# Substitutions in a minibinder against a cupin protein

The surface this binder covers combines nonpolar side chains, exposed backbone and charged residues, spread across strands, loops and a helix. It belongs to a cupin type-2 domain-containing protein from Legionellaceae. Every structure and binding outcome here comes from computation, with nothing measured.

Target: MKTNGIKIAFISTLLASSLISPSLFASSKETTVNNKINATISHKVFEMAKKNENWKLALVTGKDAQVVFMNITPKTNPNNEIGLETHKFDQVIFVVEGQAKSVLNGKKSTVTAGDMIFIPQGVPHNFINLNVKKPFKIISVYSATDIPENVAYKQKSDTPKD

Starting binder, 76 residues: GLDRYSEPERIRIVQQAVADMRNGPLAELRGADQFADALQTNLDYLAKAEGDPAKRQAIFRSAGALLETFARVNRD

Co-folded model of the target and the binder:
């Protein structure tokens, strides 16, 4: 009941906001039906990432790169760490909000908003949110397509198992 | 599952959202291009998940999360 109302309210609210803007009548995008990935601009992408509450959300998926939002919840939540991972591709992480303990090839450090982390392929890594209130929010850029295109996972447990 | 909308209705809602983001009243909102592309790929995967109810359910959860996030990004 509330979930249905939320979905309808979101759509109705967004449509109402857009329908009163004169610029919508003067601006229309061509609809393309093809398999090509078009160049796009994500304005204020750090602000978008701050609003993400999903565990993972693949915002952009190209042939050789992927841009993913992650939300690592506070320490009192079971999704408070990414978990030890090792990838077959390079990864760049931008910290958007909050702070985390980083473990990079066994070396422990602290990362905070404004930091960038480069993780070469083959390097074991983990990020742990030890804050009890504040989320740790990041933008990850993979040099490969690691997550199926388009997929948003609300919780860590929603991710596919190997 | 217990949503008041059937599976065909959910598909139509997502299809309309994509259309509105690409060439309609939502096209000027933040992330419209990226969220439209992500939602369309969800629809494409749904078409390939015929006969797999668990996968279809996961795809609908993903589409719902995308719509909710798009709304949240643009609420302010």
């Amino acid at each position: 009941m509330k979930t249905n109302g939320i979905k309808i309210a979101f759509i109705s609210t967004l449509l109402a906001s857009s329908l009163i803007s004169p610029s919508l009548f003067a601006s229309s995008k061509e609809t393309t039906v093809n398999n090509k990935i078009n160049a796009t601009i994500s304005h204020k992408v750090f602000e978008m990432a701050k609003k993400n509450e999903n565990w993972k959300l693949a915002l952009v998926t190209g042939k050789d790169a992927q841009v993913v939002f992650m939300n690592i919840t506070p320490k009192t939540n079971p999704n408070n760490e990414i978990g030890l991972e090792t990838h077959k591709f390079d990864q760049v992480i931008f910290v958007v909000e909050g702070q985390a303990k980083s473990v990079l090839n066994g070396k422990k450090s602290t990362v905070t908003a404004g930091d960038m982390i480069f993780i070469p392929q083959g390097v074991p890594h983990n990020f742990i949110n030890l804050n009890v209130k504040k989320p740790f929010k990041i933008i990850s850029v993979y040099s490969a397509t690691d997550i199926p295109e388009n997929v948003a996972y609300k919780q860590k447990s929603d991710t596919p198992k190997d | 599952g217990l949503d008041r909308y059937s599976e065909p209705e959910r598909i139509r809602i997502v299809q309309q959202a994509v259309a509105d983001m690409r060439n309609g009243p939502l096209a000027e909102l933040r992330g419209a291009d990226q969220f439209a592309d992500a939602l369309q790929t969800n629809l494409d995967y749904l078409a390939k998940a015929e006969g797999d109810p668990a996968k279809r359910q996961a795809i609908f959860r993903s589409a719902g999360a995308l719509l909710e996030t798009f709304a949240r990004v643009n609420r302010d």

Initially, binder helix 2 lies against target T40, S42, L59, E149 and N150, while helix 3 covers target M48, E53, N54, L57, A152 and K154. Each candidate modifies the working design, meaning the best so far, and is compared with it.

## 1. E68→R and R72→K

Would you expect these helix 3 substitutions to loosen the binder's hold?

Result: Yes, the predicted hold loosens greatly. Binder E68 forms a salt bridge with target K154, whereas R68 puts a positive charge beside that lysine, probably repelling it. Binder K72 keeps the bridge to target E53 but loses contact with K51.

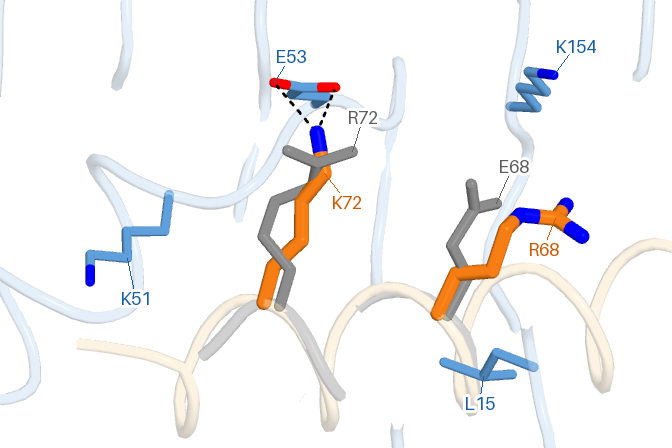
E68→R and R72→K near target E53 and K154, with the old binder overlaid on the new pose: old side chains gray, new orange, target residues blue. Each close-up shows one of several predicted models, with close polar atoms joined by dashes; only those that persist from model to model count as bonds in the text.

## 2. D20→Y and T69→N

Which way does this pair shift affinity?

Result: Sharply downward, by prediction. Binder T69 hydrogen-bonds to target N54 and rests against L57, while binder D20 has no steady partner. The candidate cannot be placed reliably, so the loss of threonine's methyl group beside the leucine is only a possible cause.

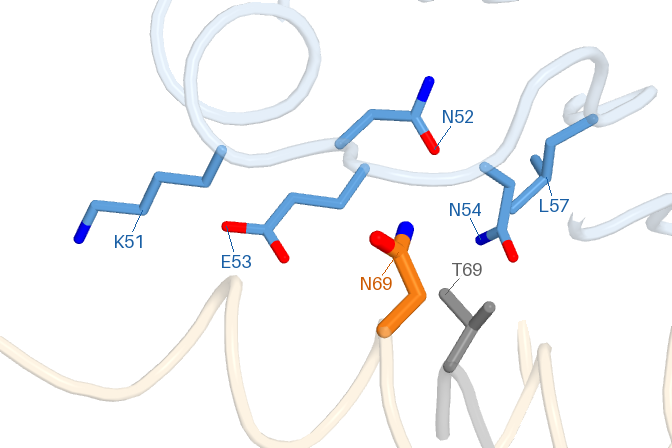
T69→N near target N54 and L57.

## 3. D3→K and R22→D

My colleague thinks these charge reversals weaken binding. Is that true?

Result: Yes, predicted binding is far weaker. Neither original residue, in the binder's opening loop and helix 1, steadily touches the target, and the candidate's placement is uncertain. Contacts do not explain this loss.

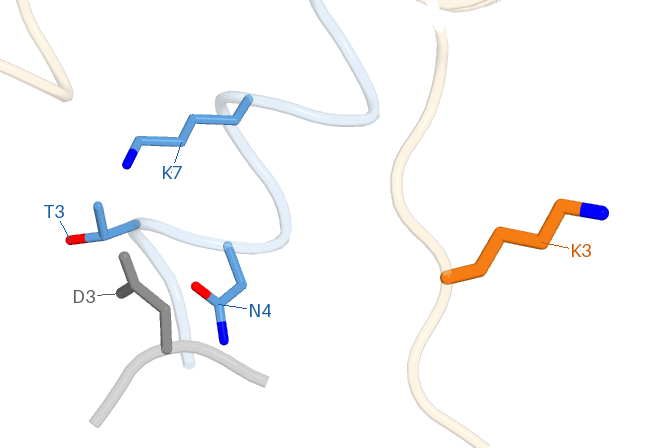
D3→K, overlaid on the earlier pose, near target T3, N4 and K7.

## 4. D37→R and R75→E

Would you expect these substitutions to help the binder engage?

Result: Yes, modelled engagement improves, and both enter the working design. Neither position has a steady contact beforehand. On helix 2, R37 now forms a salt bridge with target E149, hydrogen-bonds to the backbone of target N35 and K36, and touches I37. Binder E75 only grazes the target. Arginine's reach and charge plausibly help, though the pose shifts and neither change is tested alone.

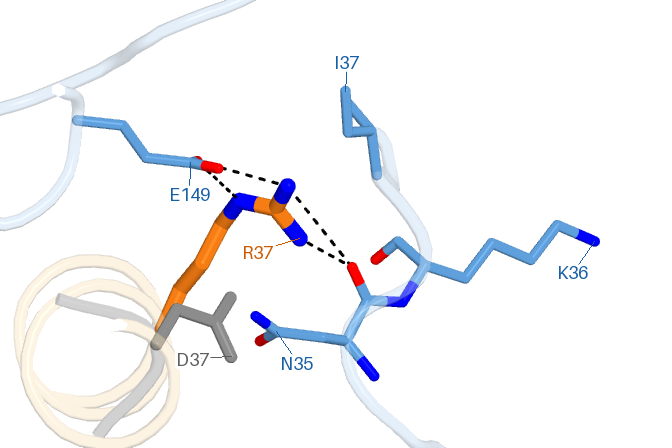
D37→R with target N35, K36, I37 and E149.

## 5. D44→H and E75→G

Would you expect this pair to loosen the hold?

Result: No, the predicted hold is about the same, and neither is kept. H44 gives up a faint contact with target N35, while the backbone of G75 hydrogen-bonds to target K51. The shifted pose gains contacts at target I8 and I11 and loses others at I37 and N150, perhaps an even trade.

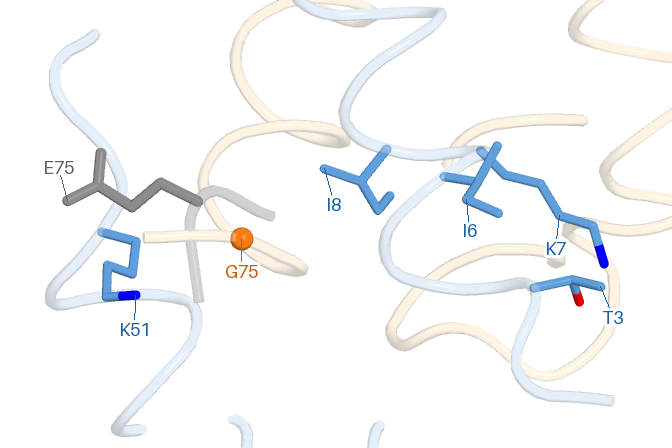
E75→G near target T3, I6 and K51.

## 6. F35→W and S62→V

In which direction do these substitutions move affinity?

Result: Predicted affinity drops steeply. Binder S62 hydrogen-bonds to the backbone of target N150 and A152, which valine's side chain cannot do. Binder F35 lightly brushes target M48, L57 and L59, where tryptophan might fit poorly. No dependable pose emerges to check either idea.

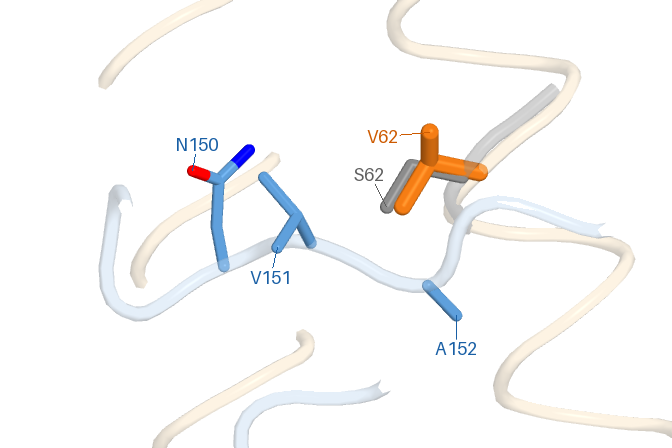
S62→V, overlaid on the earlier pose, near target N150, V151 and A152.

## 7. A38→Q and V73→F

Does this candidate bind more poorly, as my colleague suspects?

Result: Yes, computed binding is weaker. Q38 turns slight contacts into hydrogen bonds with the backbone of target A58 and E149. F73 keeps valine's contact with target M48 and adds target K51 and F69. However, the binder shifts, bringing its R30 near the like-charged target K51, so accommodating the larger side chains may cost more than they add.

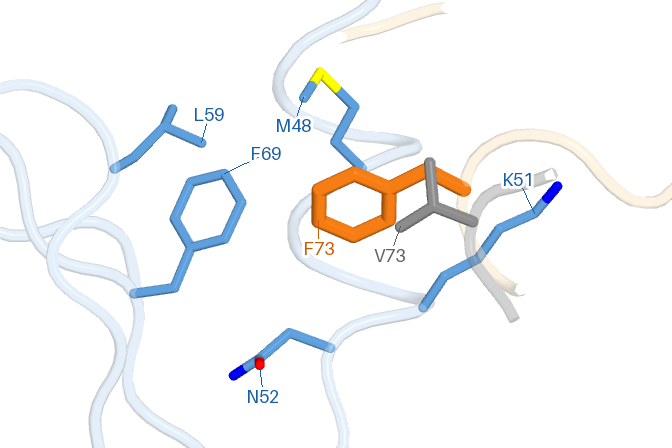
V73→F with target M48, K51 and F69.

## 8. D20→M and Q40→Y

Should these substitutions help engagement?

Result: No, they are predicted to hinder it severely. Binder Q40, on helix 2, lies against target N35, while binder D20 makes no lasting contact. Tyrosine may be too bulky there, but with no trustworthy placement the cause stays open.

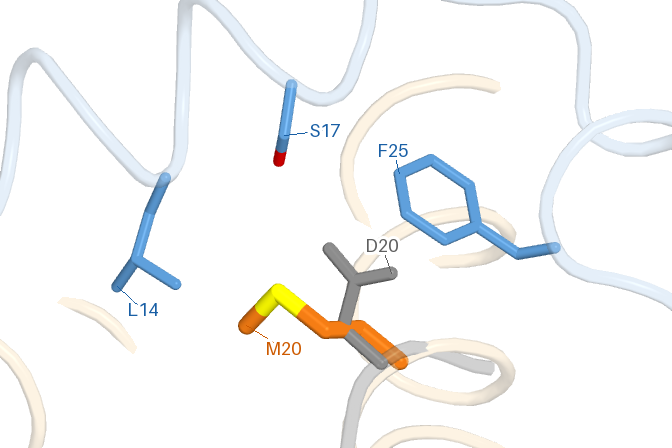
D20→M, overlaid on the earlier pose, near target L14, S17 and F25.

## 9. R61→L and R72→K

Would replacing these helix 3 arginines loosen the hold?

Result: Yes, the modelled hold is much looser. L61 loses arginine's slight contact with the acidic target D158. K72 still bridges to target E53 but no longer nestles against it, and the pose moves. Both candidates carrying R72→K fare badly, suggesting that arginine fits better, though neither isolates it.

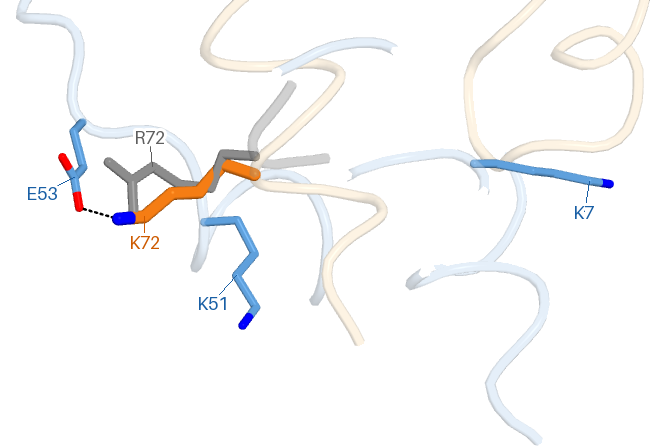
R72→K with target K7, K51 and E53.

## 10. T69→W and R72→E

Can you predict how this pair shifts affinity?

Result: Expected affinity falls a long way. W69 spreads over target M48, L57, L59 and their neighbors and bonds to the M48 backbone, but forfeits threonine's hydrogen bond to target N54. E72 replaces the salt bridge to target E53 with facing negative charges. These polar penalties may outweigh the added nonpolar contact.

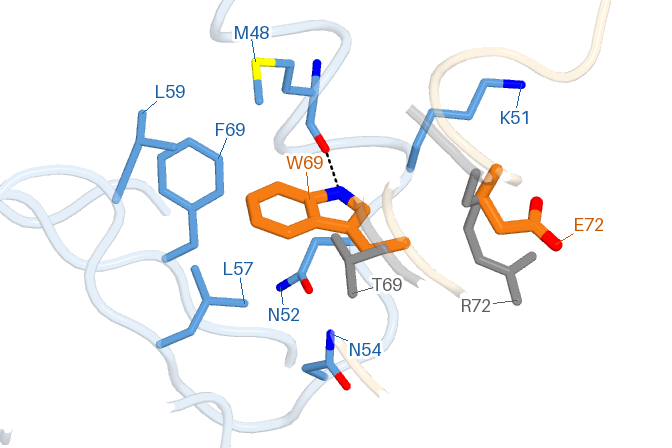
T69→W and R72→E near target M48, K51, N54 and L57.

## 11. L66→A and V73→E

My colleague expects poorer binding here. Do you agree?

Result: Yes, predicted binding is far poorer. Binder L66 sits against target L57 and A152, and binder V73 against target M48. Shortening one and charging the other probably undermines the nonpolar face of helix 3, although the candidate's position is unresolved.

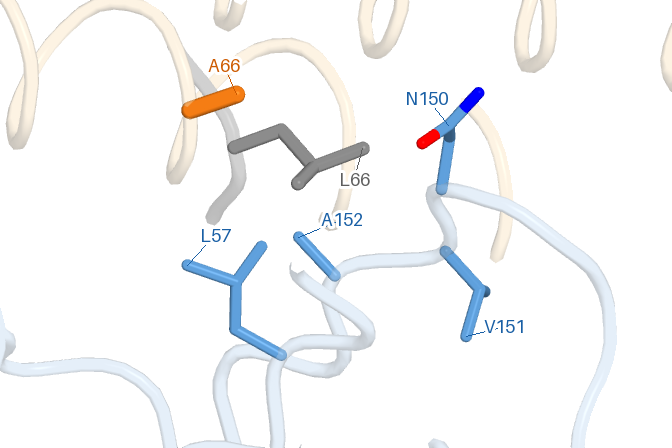
L66→A near target L57 and A152.

## 12. Y45→A and E68→D

Would you expect these substitutions to aid engagement?

Result: No, computed engagement declines. A45 loses tyrosine's contact with target N150. D68 keeps the negative charge but, one carbon shorter, scarcely reaches target K154. That salt bridge appears to need length as well as charge.

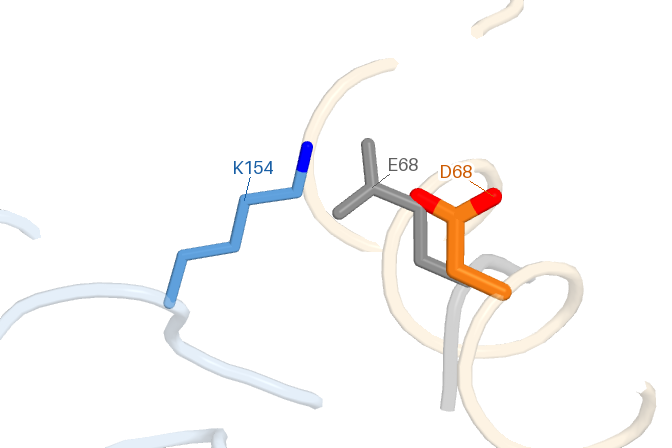
E68→D beside target K154.

## 13. R30→Q and L66→Y

Would you expect this pair to loosen the binder's grip?

Result: No, the predicted grip tightens, and both join the working design. Y66 keeps leucine's contacts with target L57 and A152, adds N150 and V151, and hydrogen-bonds to the backbone of target A58, N150 and V151. A ring tipped with a hydroxyl seems suited to this nonpolar site edged with backbone.

Binder loop residue Q30 still touches target M48 and now bonds to the backbone of H43 and K44. The pose also shifts, bringing the binder's opening loop onto target L15, A16 and S17, so the credit cannot be divided.

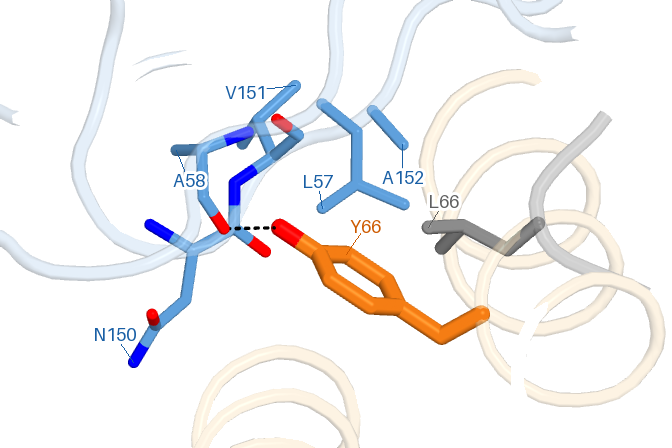
L66→Y with target L57, A58, N150, V151 and A152.

## 14. G31→D and Y66→F

Which way does affinity go with these substitutions?

Result: Far downward, in the prediction. Phenylalanine lacks the hydroxyl that binder Y66 offers the target backbone. Aspartate adds charge and restricts the loop where binder G31 skims target M48. Either could matter, and no reliable pose distinguishes them.

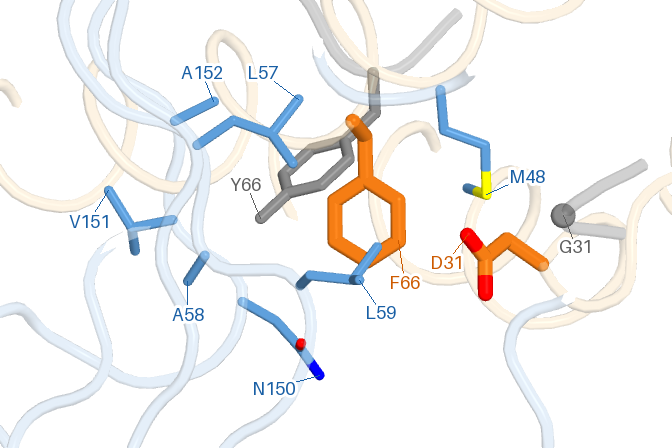
G31→D and Y66→F, overlaid on the earlier pose, near target M48, L57, A58 and N150.

## 15. Q16→I and Y66→Q

Is my colleague justified in expecting weaker binding from this pair?

Result: Yes, modelled binding is much weaker. Q66 retains contact with target L57 and A152 and a bond to the N150 backbone, but loses the bonds to A58 and V151. Binder position 16, previously without a steady partner, just grazes target L14. Glutamine seems an incomplete substitute for tyrosine's ring and reach.

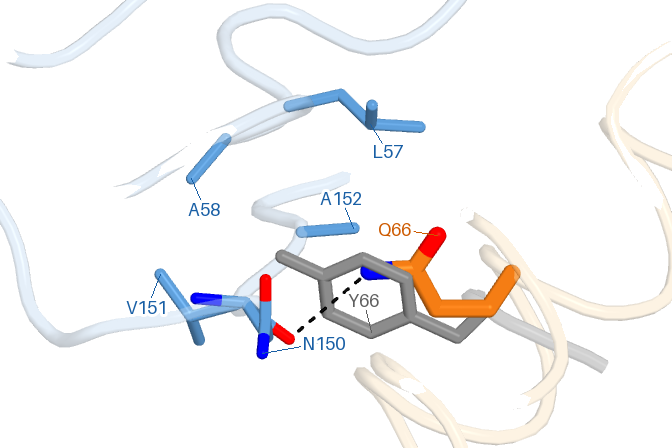
Y66→Q with target L57, A58, N150, V151 and A152.

## 16. A38→H and S62→W

Would these substitutions help the binder engage?

Result: No, predicted engagement suffers greatly. H38 trades alanine's contact with target N150 for bonds to the backbone of target A58, L59 and E149. W62 lies against target N150, V151 and Y153 but loses serine's bond to the A152 backbone. Binder T41 also loses its bond to target N150, suggesting that bulk here disturbs neighboring interactions.

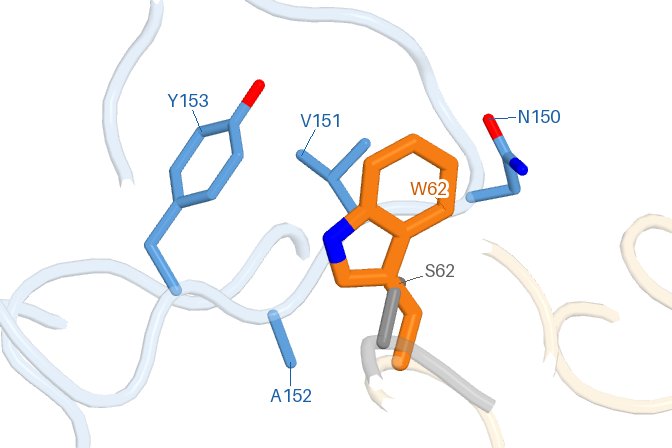
S62→W with target N150, V151, A152 and Y153.

## 17. Q16→Y and L26→V

Would you expect a looser hold from this pair?

Result: No, the computed hold is essentially unchanged, and the working design stays. Y16 gives helix 1 a contact with target I20, while the shorter V26 loses leucine's contacts with target K7 and I11. The binder's opening loop also sheds hydrogen bonds, so these outlying contacts may be interchangeable or contribute little.

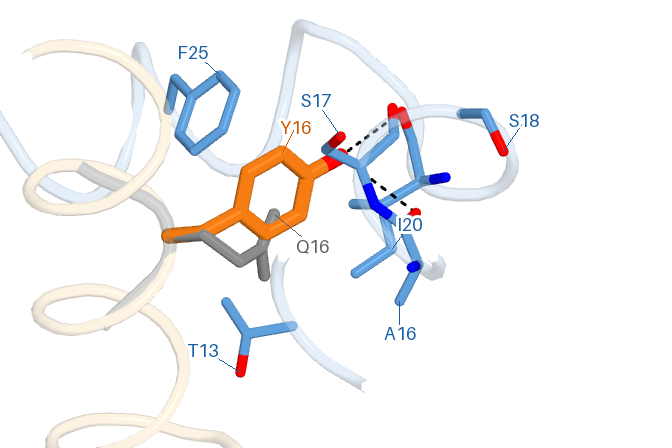
Q16→Y near target S17, S18 and I20, with the old binder overlaid on the new pose.

## 18. F35→I and S62→V

What shift in affinity would you predict here?

Result: A large predicted drop. I35 loses phenylalanine's contact with target M48. V62 touches target V151 but cannot replace serine's bond to the A152 backbone, and binder R61 loses its salt bridge to target D158. Every replacement of S62 fares badly, though always alongside another substitution.

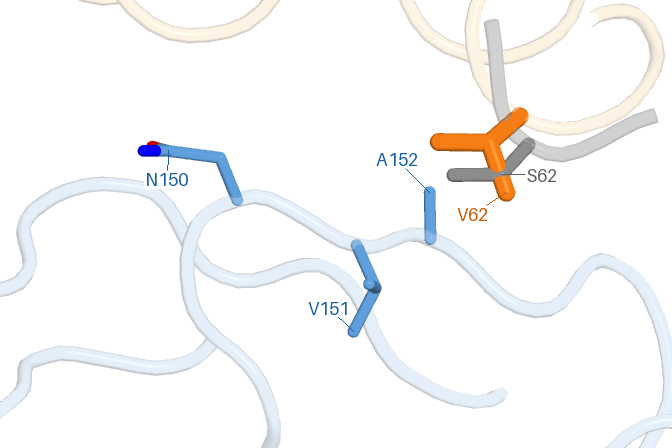
S62→V with target N150, V151 and A152.

## What does this target want from a binder?

The best design is candidate 13, carrying R30→Q, D37→R, L66→Y and R75→E. It is predicted to bind far better than the start, with a confidently modelled interface.

Final binder: GLDRYSEPERIRIVQQAVADMRNGPLAELQGADQFARALQTNLDYLAKAEGDPAKRQAIFRSAGAYLETFARVNED

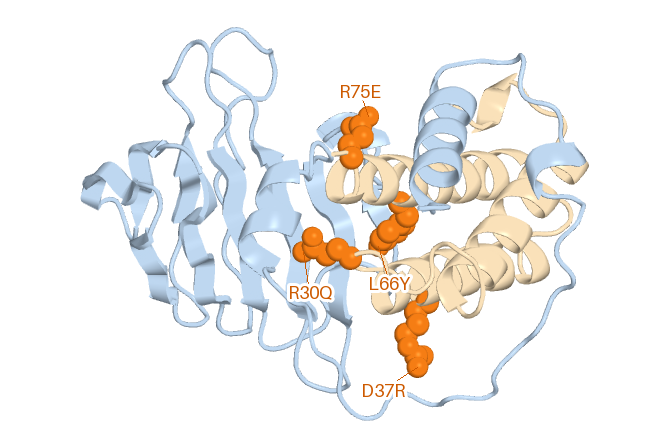
The final complex, with the target pale blue, the binder pale orange and side chains changed from the start as orange spheres.

The predictions favor side chains that hydrogen-bond to exposed target backbone without crowding it. On helix 3, that means tyrosine at 66, between target L57 and the N150–A152 stretch, and serine at 62, facing target A152. Binder Q30 and Q34 bond to the target's I41–K44 loop, and a long, positive side chain appears welcome at binder position 37.

Around these, the predictions favor matched charges with enough reach: binder E68 for target K154, and binder R72 for target E53. They also favor compact residues at binder A38 and T69, and nonpolar F35 and V73 against target M48.

They disfavor facing like charges, shortening or charging the nonpolar face, removing the hydroxyls at binder positions 62, 66 and 69, and adding bulk at 38, 62, 69 or 73, even when it creates contacts. Because every substitution comes paired with another, each preference remains an inference.